Q: A tyrosine sits among charged side chains on the strands of our target, a beta-lactamase-inhibitor-like PepSY-like domain-containing protein from Pseudomonadota.

The target sequence is: MRWIIAPMLIAATAACSPSTTPADNVEAPIANGILPAGPVTNTTHLAPDALAPELVALIERSVPGMVIGDVERKEREGRIYLDVEGKRPDGSDVELDVLQEGANWRLVEIQRDIAWDHAPAAVTAAARAAPGAFVPERVIESTQTDGSVIYELFAPGHADEPMMEVRLRGGKAEVLDARSPH

The starting minibinder, 92 residues long, is: DDDDDEDRREAREVFRRAEDFFFELIDLAEALGLDEDDVLHQYARFKRFYRNRYEYGEGGPRGYTAESVRRDFADFIADNPELAPLAAELLA

This is the structural model for those sequences.
Amino acid sequence: MRWIIAPMLIAATAACSPSTTPADNVEAPIANGILPAGPVTNTTHLAPDALAPELVALIERSVPGMVIGDVERKEREGRIYLDVEGKRPDGSDVELDVLQEGANWRLVEIQRDIAWDHAPAAVTAAARAAPGAFVPERVIESTQTDGSVIYELFAPGHADEPMMEVRLRGGKAEVLDARSPH
Amino acid sequence: DDDDDEDRREAREVFRRAEDFFFELIDLAEALGLDEDDVLHQYARFKRFYRNRYEYGEGGPRGYTAESVRRDFADFIADNPELAPLAAELLA
């Protein structure tokens, strides 16, 4: 993790800090307690043949020819969120995030890994022109419901989060300052 | 290795608790005047961070733990200041 240079504080023998409650400053005071005390999300896995026909149709329209692999079903308070993973016909990985509210299914996001040289030319040009440009070792293409596409670029040695995001909309690429050093 | 498996289980548990926060925001979005699509996109982005660190990368960053996931969630809240009051309220 590139922002967290210090190792986990679990190795208490190496760094002798006072027994004061550093959690007040290290963890934001709300971080430990920001999670609800109420019902937790119920997580199960579904076989691809257990999916509702309407959902299968949505998946096929969104990613033609997808071979569905793992489906993780998350339910909380009657709301159902599905994480649908699989392979495209060319063998590449793809994931759909889908929300069910009542009788309707809503596509939230389509994500797939792509080769950097397969990214749209506008995206690669914008990324190369940006300050601190690099050749990504991993690229995730994320298709949004509004028709825009976000490209997450992972620098060599920084696999845990993208160093640059580029939004493509209407053929125009824009480098987003999605990461803040704070 | 059993230690690595336990670290992944603990990190997953913290991640699932953070998911409960996002789903609570989705459930409350209309009442709070939030755009539900924006909340869903923020959750999807947070889920991508978790998956990149803990689930997709064979040979991914070593040493990721429950504390790492907690810190990433806190950083997410800090980067989205409109959510900070809601996070405090959900803790009450």

How does the binder meet that tyrosine?

A: Its first two helices lie over it, with F23, L40 and Y43 against the target's Y81. Every structure and binding effect here is a model prediction, not an experimental finding.

Q: The first trial makes R to Y at position 45 and N to K at position 52. In the binder's second helix, R45 pairs with target E165 and N52 hydrogen-bonds to target R138. How would this variant fare?

A: Likely worse than the start, with no reliable placement on the target. Tyrosine cannot keep the salt bridge, and lysine may repel R138, but either mutation could be responsible.

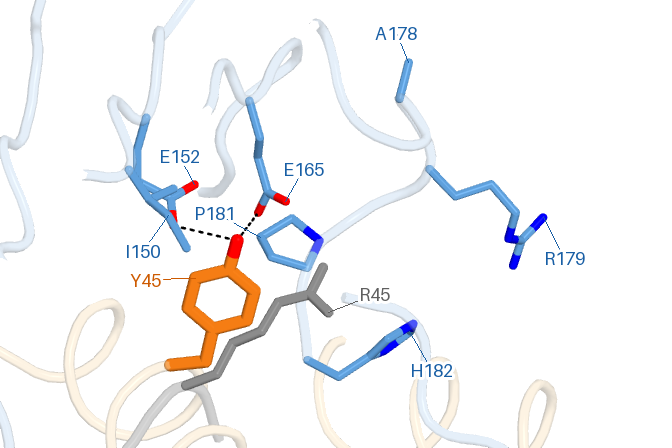
R to Y at position 45 near target E152, E165 and R179, with the old side chain gray, the new one orange and target residues blue. The close-ups each come from a single predicted structure, whose polar contacts are dashed; the text counts only contacts that most of the models share.

Q: Would R to L at position 53 with L to F at position 91 be a step backward? R53 forms a salt bridge and backbone hydrogen bond with target D160, while L91, in the fourth helix, rests on target G33 and I34.

A: Yes, predicted binding worsens greatly, and the pose becomes uncertain. Leucine offers D160 neither charge nor a side-chain hydrogen bond, though this trial cannot separate the mutations.

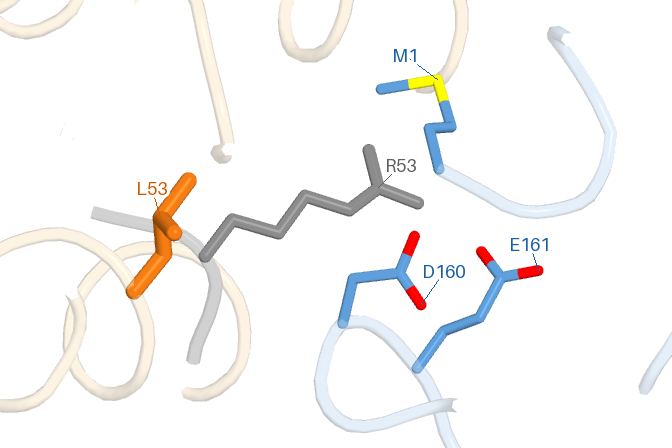
R to L at position 53, overlaid on the earlier pose beside target D160 and E161.

Q: R71, in the third helix, has no steady target contact. Will R to Y at position 71 let the binder engage more strongly?

A: No, about as strongly, by prediction. The pose shifts and binder D75 pairs with target R179, but the tyrosine finds no lasting partner, which may explain the indifference.

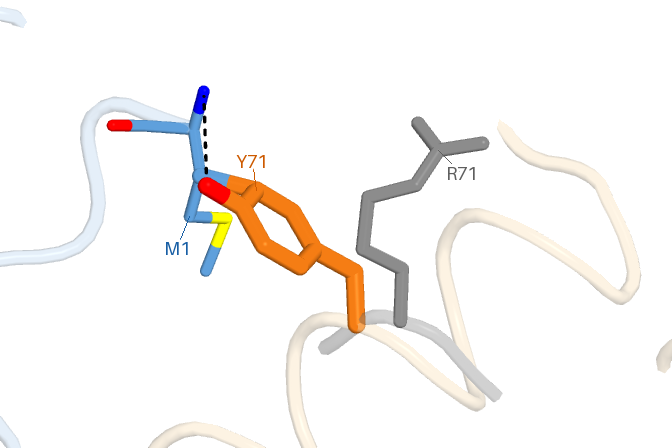
R to Y at position 71, with target M1.

Q: Binder Y43 lies against target Y81 and hydrogen-bonds to target K74. What does Y to F at position 43 do to affinity?

A: It lowers predicted affinity and leaves no dependable pose. Phenylalanine keeps the ring but lacks the hydroxyl, so a polar tip seems useful in these charged surroundings.

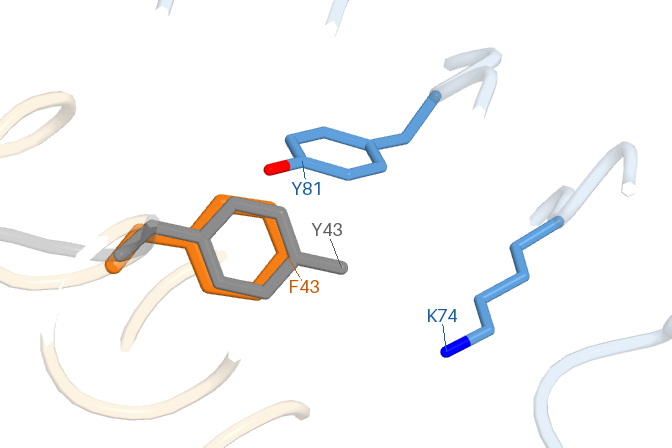
Y to F at position 43, beside target K74 and Y81.

Q: Suppose someone swaps in R to K at position 51 and A to H at position 88. R51 forms salt bridges with target E72, D83, E85 and E95, and A88 grazes target I30. Is that an upgrade?

A: No, more of a predicted wash. In a shifted pose, lysine still pairs with E85 and E95, while histidine makes no steady contact. Keeping a positive charge at this acidic patch may be enough.

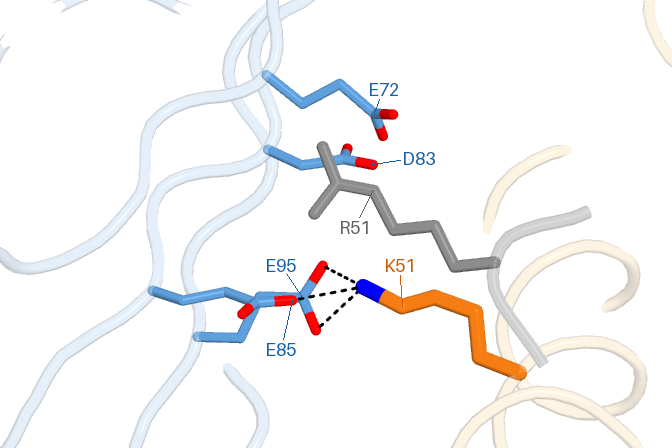
R to K at position 51, among target E72, D83, E85 and E95.

Q: Binder K47 pairs with target D83, E95 and D97. Does binding get worse or better with K to F at position 47?

A: Much worse, most likely, and the model cannot settle on a pose. A nonpolar ring would crowd those carboxylates without balancing their charge, which probably explains the loss.

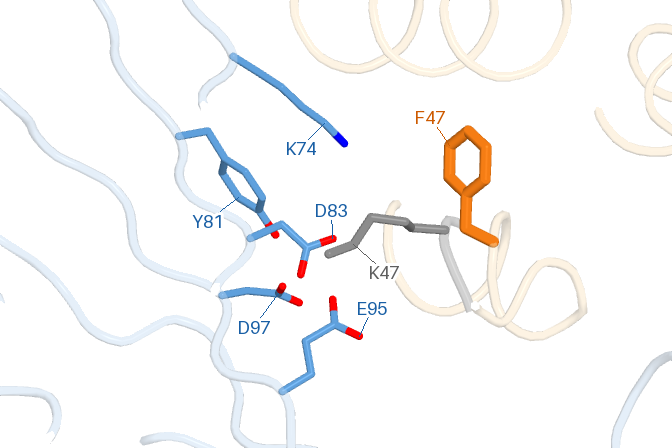
K to F at position 47, overlaid on the earlier pose near target Y81, D83, E95 and D97.

Q: Were the binder to carry only L to F at position 91, replacing the leucine on target G33 and I34, how would it fare?

A: Likely on par with the start. The pose moves, the new ring has no steady contact, and binder F21 reaches target L35. Since this mutation is tolerated alone, the earlier pair's large loss probably comes from removing R53.

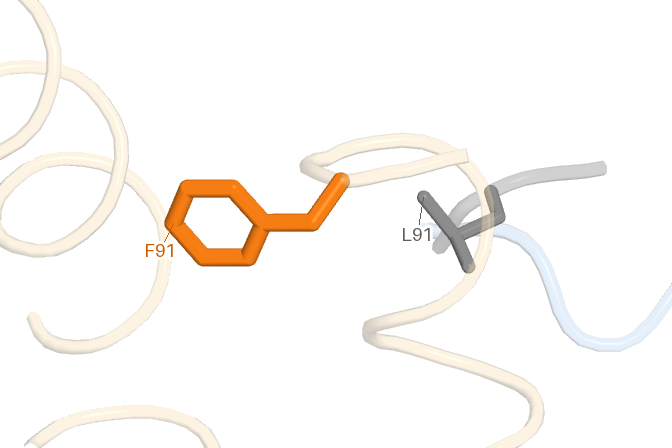
L to F at position 91, with no target residue close enough to draw.

Q: Binder R48 pairs with target E109 and E152 and leans on Q111. Would R to Y at position 48 be a step backward?

A: No, the prediction is more like standing still. In a shifted pose, tyrosine lies against target E95, Q111, R112 and I140 and hydrogen-bonds to D113. These contacts may offset the lost salt bridges. The starting design remains the best so far.

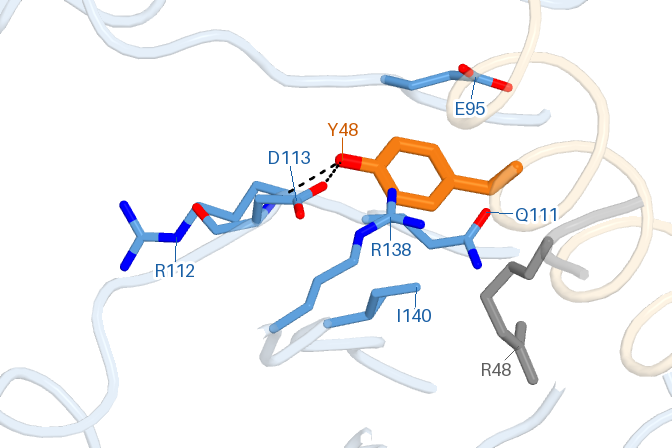
R to Y at position 48, near target E95, Q111, R112, D113 and I140.

Q: Binder P85, in the fourth helix, has no steady target contact. Will P to A at position 85 strengthen engagement?

A: Yes, predicted binding is far stronger, and this becomes the best design so far. Alanine nestles against target P22 and the pose shifts. Binder F21 meets target I30 and binder E30 pairs with target R79, while binder E36 loses its salt bridges to R79 and R106. Alanine restores a backbone NH and favors helix, so the gain may reflect a reseated binder more than one small contact.

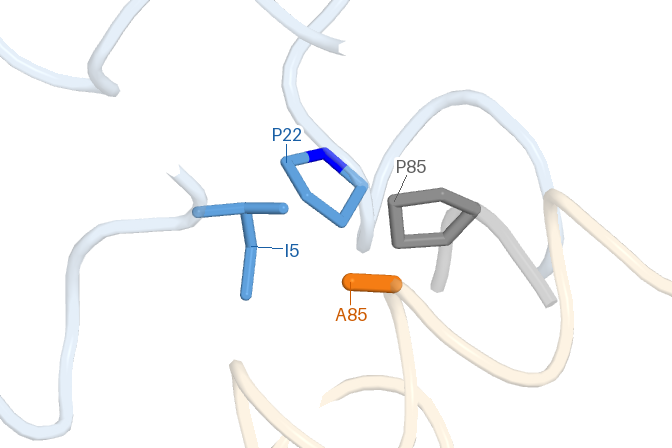
P to A at position 85, with target I5 and P22.

Q: On that design, what do E to I at position 36 and D to E at position 75 do to affinity? Binder E36 now sits near the like charge of target E101, and D75 near that of target E27.

A: They raise predicted affinity, and both are carried forward into the best design so far. Isoleucine only brushes target R79, L99 and R106, while E75 stays near E27. Binder Y43 also regains its hydrogen bond to target K74. Removing an unpaired acid near E101 could relieve repulsion, but neither mutation is tested alone.

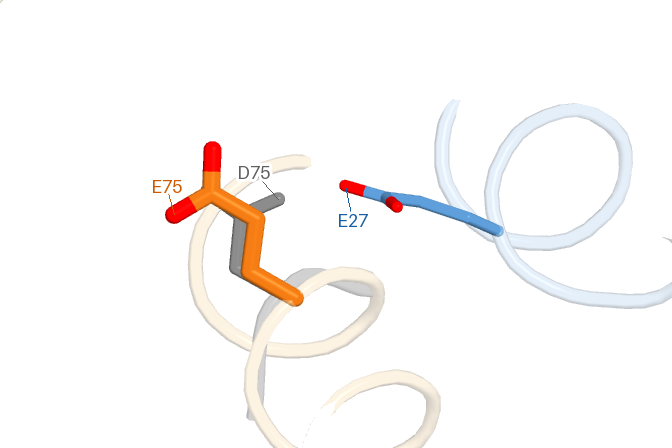
D to E at position 75, beside target E27.

Q: Suppose E to F at position 24 joins K to Q at position 47. Binder E24 touches target P36 and pairs with R76, while K47 hydrogen-bonds to target Y81 and pairs with D83 and D97. An upgrade?

A: No, a large predicted downgrade, with a shifted pose. Phenylalanine still touches P36 and R76, and glutamine keeps the bond to Y81, but both positions lose their salt bridges. That fits the earlier sign that position 47 needs its charge, although position 24 may share the blame.

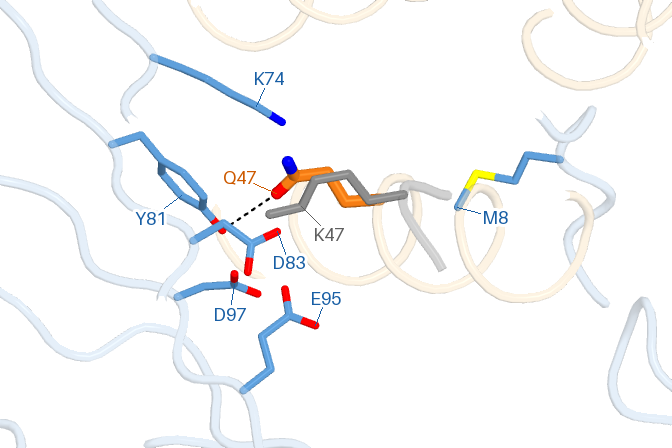
K to Q at position 47, near target K74, Y81, D83 and D97.

Q: A18, in the binder's first helix, makes no steady target contact. Is binding worse or better with A to I at position 18?

A: Most likely neither. Isoleucine also stays clear of the target, so its extra bulk apparently has nothing to grip. Binder R17 loses touch with target V40 at no evident cost.

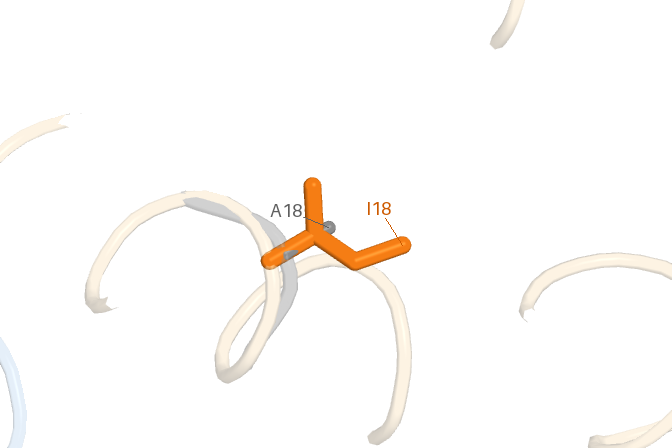
A to I at position 18, with no target residue close enough to draw.

Q: Binder F73, in the third helix, now rests on target I30. How would F to L at position 73 fare?

A: Likely level with the best design so far. Leucine also rests on I30, suggesting that this spot needs a nonpolar partner but not an aromatic one.

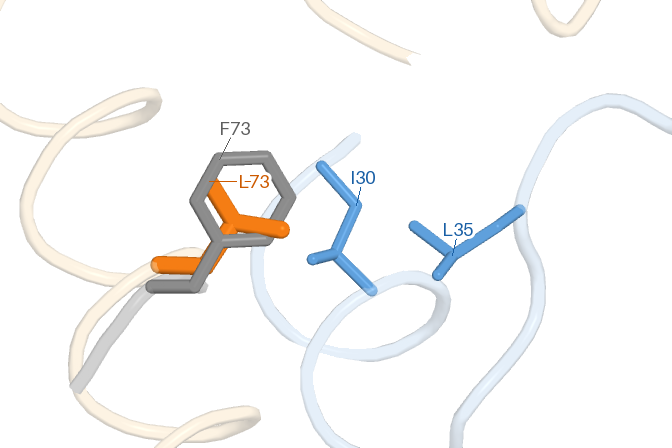
F to L at position 73, near target I30 and L35.

Q: Binder R53 still lies against target D160 and forms a salt bridge with it. Would R to I at position 53 set the binder back?

A: Yes, predicted binding worsens. Isoleucine keeps touching D160 but cannot pair with its charge. Together with the leucine variant, this suggests that shape alone is not enough at this acidic loop.

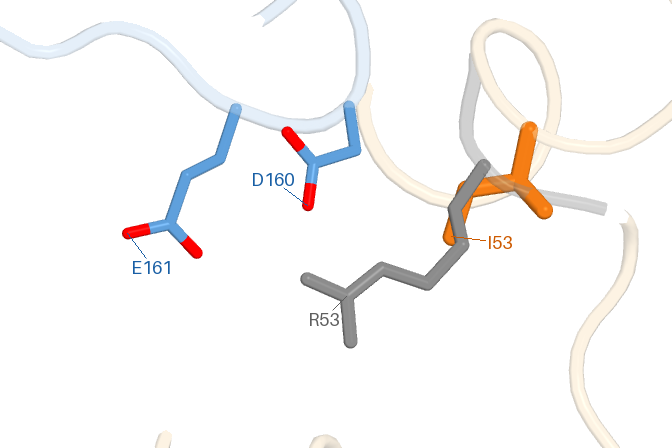
R to I at position 53, beside target D160 and E161.

Q: Binder L40 sits on target Y81 and V108. Will L to F at position 40 make engagement stronger?

A: No, it is expected to be about as strong. The ring covers target R79, Y81 and L99, while binder Y43 loses its bond to target K74 and binder K47 its bridge to D97. The new packing may just balance those losses.

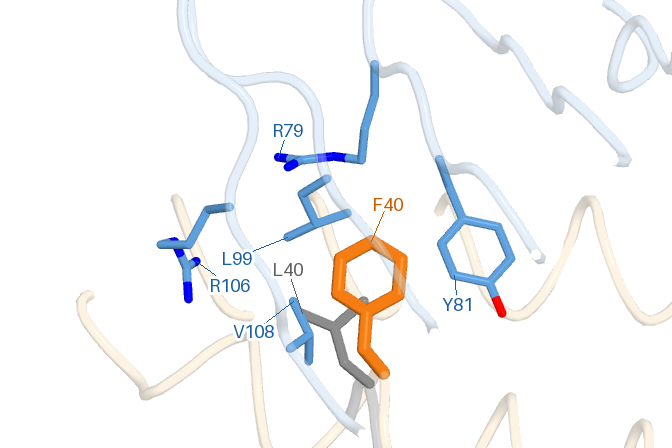
L to F at position 40, among target R79, Y81, L99 and V108.

Q: Binder R48 now hydrogen-bonds to target Q111, touches I140 and pairs with E152. What does R to H at position 48 do to affinity?

A: Nothing meaningful, as predicted affinity holds steady. Histidine touches and hydrogen-bonds to target E95 and Q111. As with tyrosine, a polar ring seems able to stand in for the charge here.

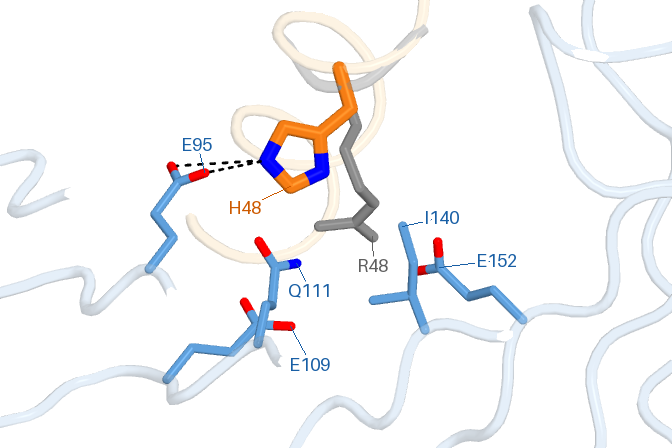
R to H at position 48, near target E95, Q111, I140 and E152.

Q: Binder R70 touches target A31 and hydrogen-bonds to its backbone. Would swapping in R to V at position 70 be an upgrade?

A: No, the model calls it a wash. Valine keeps the contact with A31 without the hydrogen bond, so that bond probably contributes little.

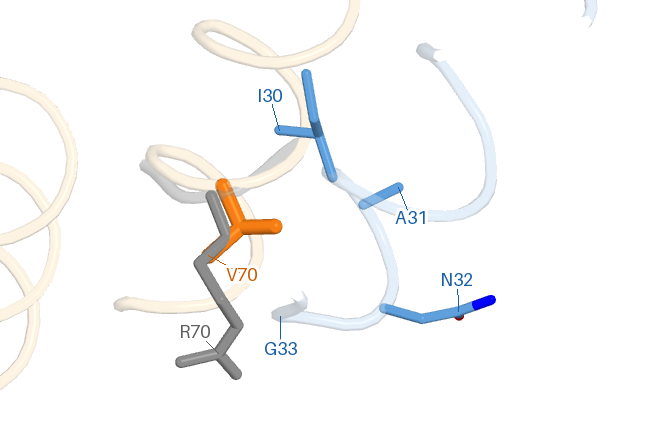
R to V at position 70, beside target I30, A31 and N32.

Q: Binder R16 lies close to another positive charge, target K74. Does binding get worse or better with R to A at position 16?

A: Most likely neither. Alanine makes no steady contact, and any relief from repulsion may be offset as binder F23 leaves target Y81 and binder Y43 loses its bond to K74.

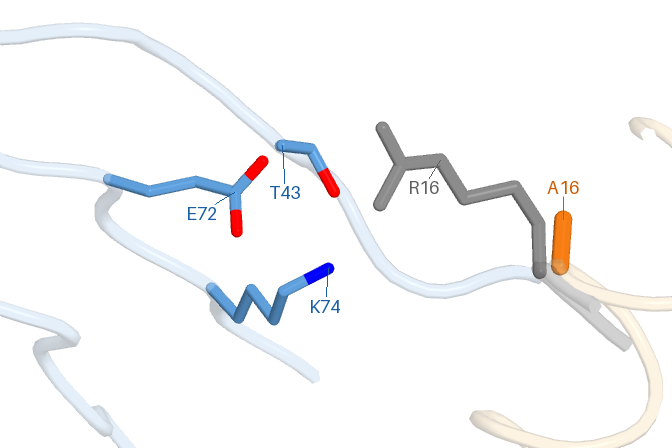
R to A at position 16, near target T43, E72 and K74.

Q: Which design comes out best overall?

A: The one carrying P to A at position 85, E to I at position 36 and D to E at position 75. It is predicted to bind far better than the start, with a confidently modelled interface.

Its sequence is: DDDDDEDRREAREVFRRAEDFFFELIDLAEALGLDIDDVLHQYARFKRFYRNRYEYGEGGPRGYTAESVRRDFAEFIADNPELAALAAELLA

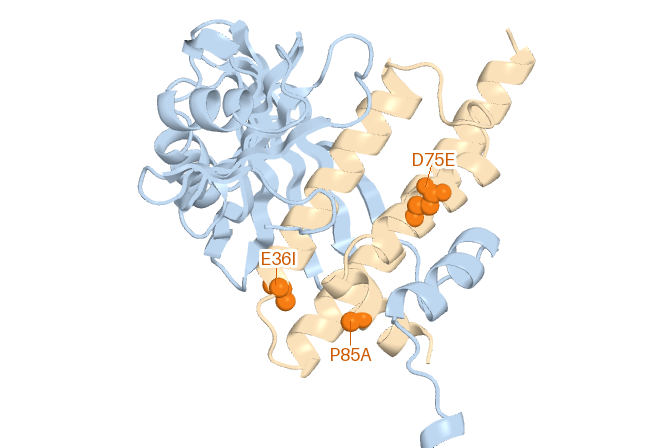
The final complex, with the target pale blue, the binder pale orange and the side chains that differ from the start as orange spheres.

Q: What does this target want from a binder?

A: The predictions favor positive charges on the second helix: lysine at 47 for target D83 and D97, arginine at 53 for D160, and arginine or lysine at 51 for E85 and E95. Position 48 also accepts polar rings. On the first helix, acids at 19, 20, 24, 27 and 30 face target K74, R76 and R79, though none is tested alone.

Around target Y81, the modelled interface uses phenylalanine at 23, leucine or phenylalanine at 40, and tyrosine at 43. Its hydroxyl appears to matter, even though the bond to K74 comes and goes. Along the target's helical stretch, the predictions favor alanine over proline at 85 against P22, and accept phenylalanine or leucine at 73 against I30. Isoleucine at 36 and glutamate at 75 are supported only as a pair.

They disfavor removing the charge at 47 or 53, or replacing R45 and N52 together with tyrosine and lysine. Added bulk where nothing meets the target, as at 18 and 71, brings no predicted gain.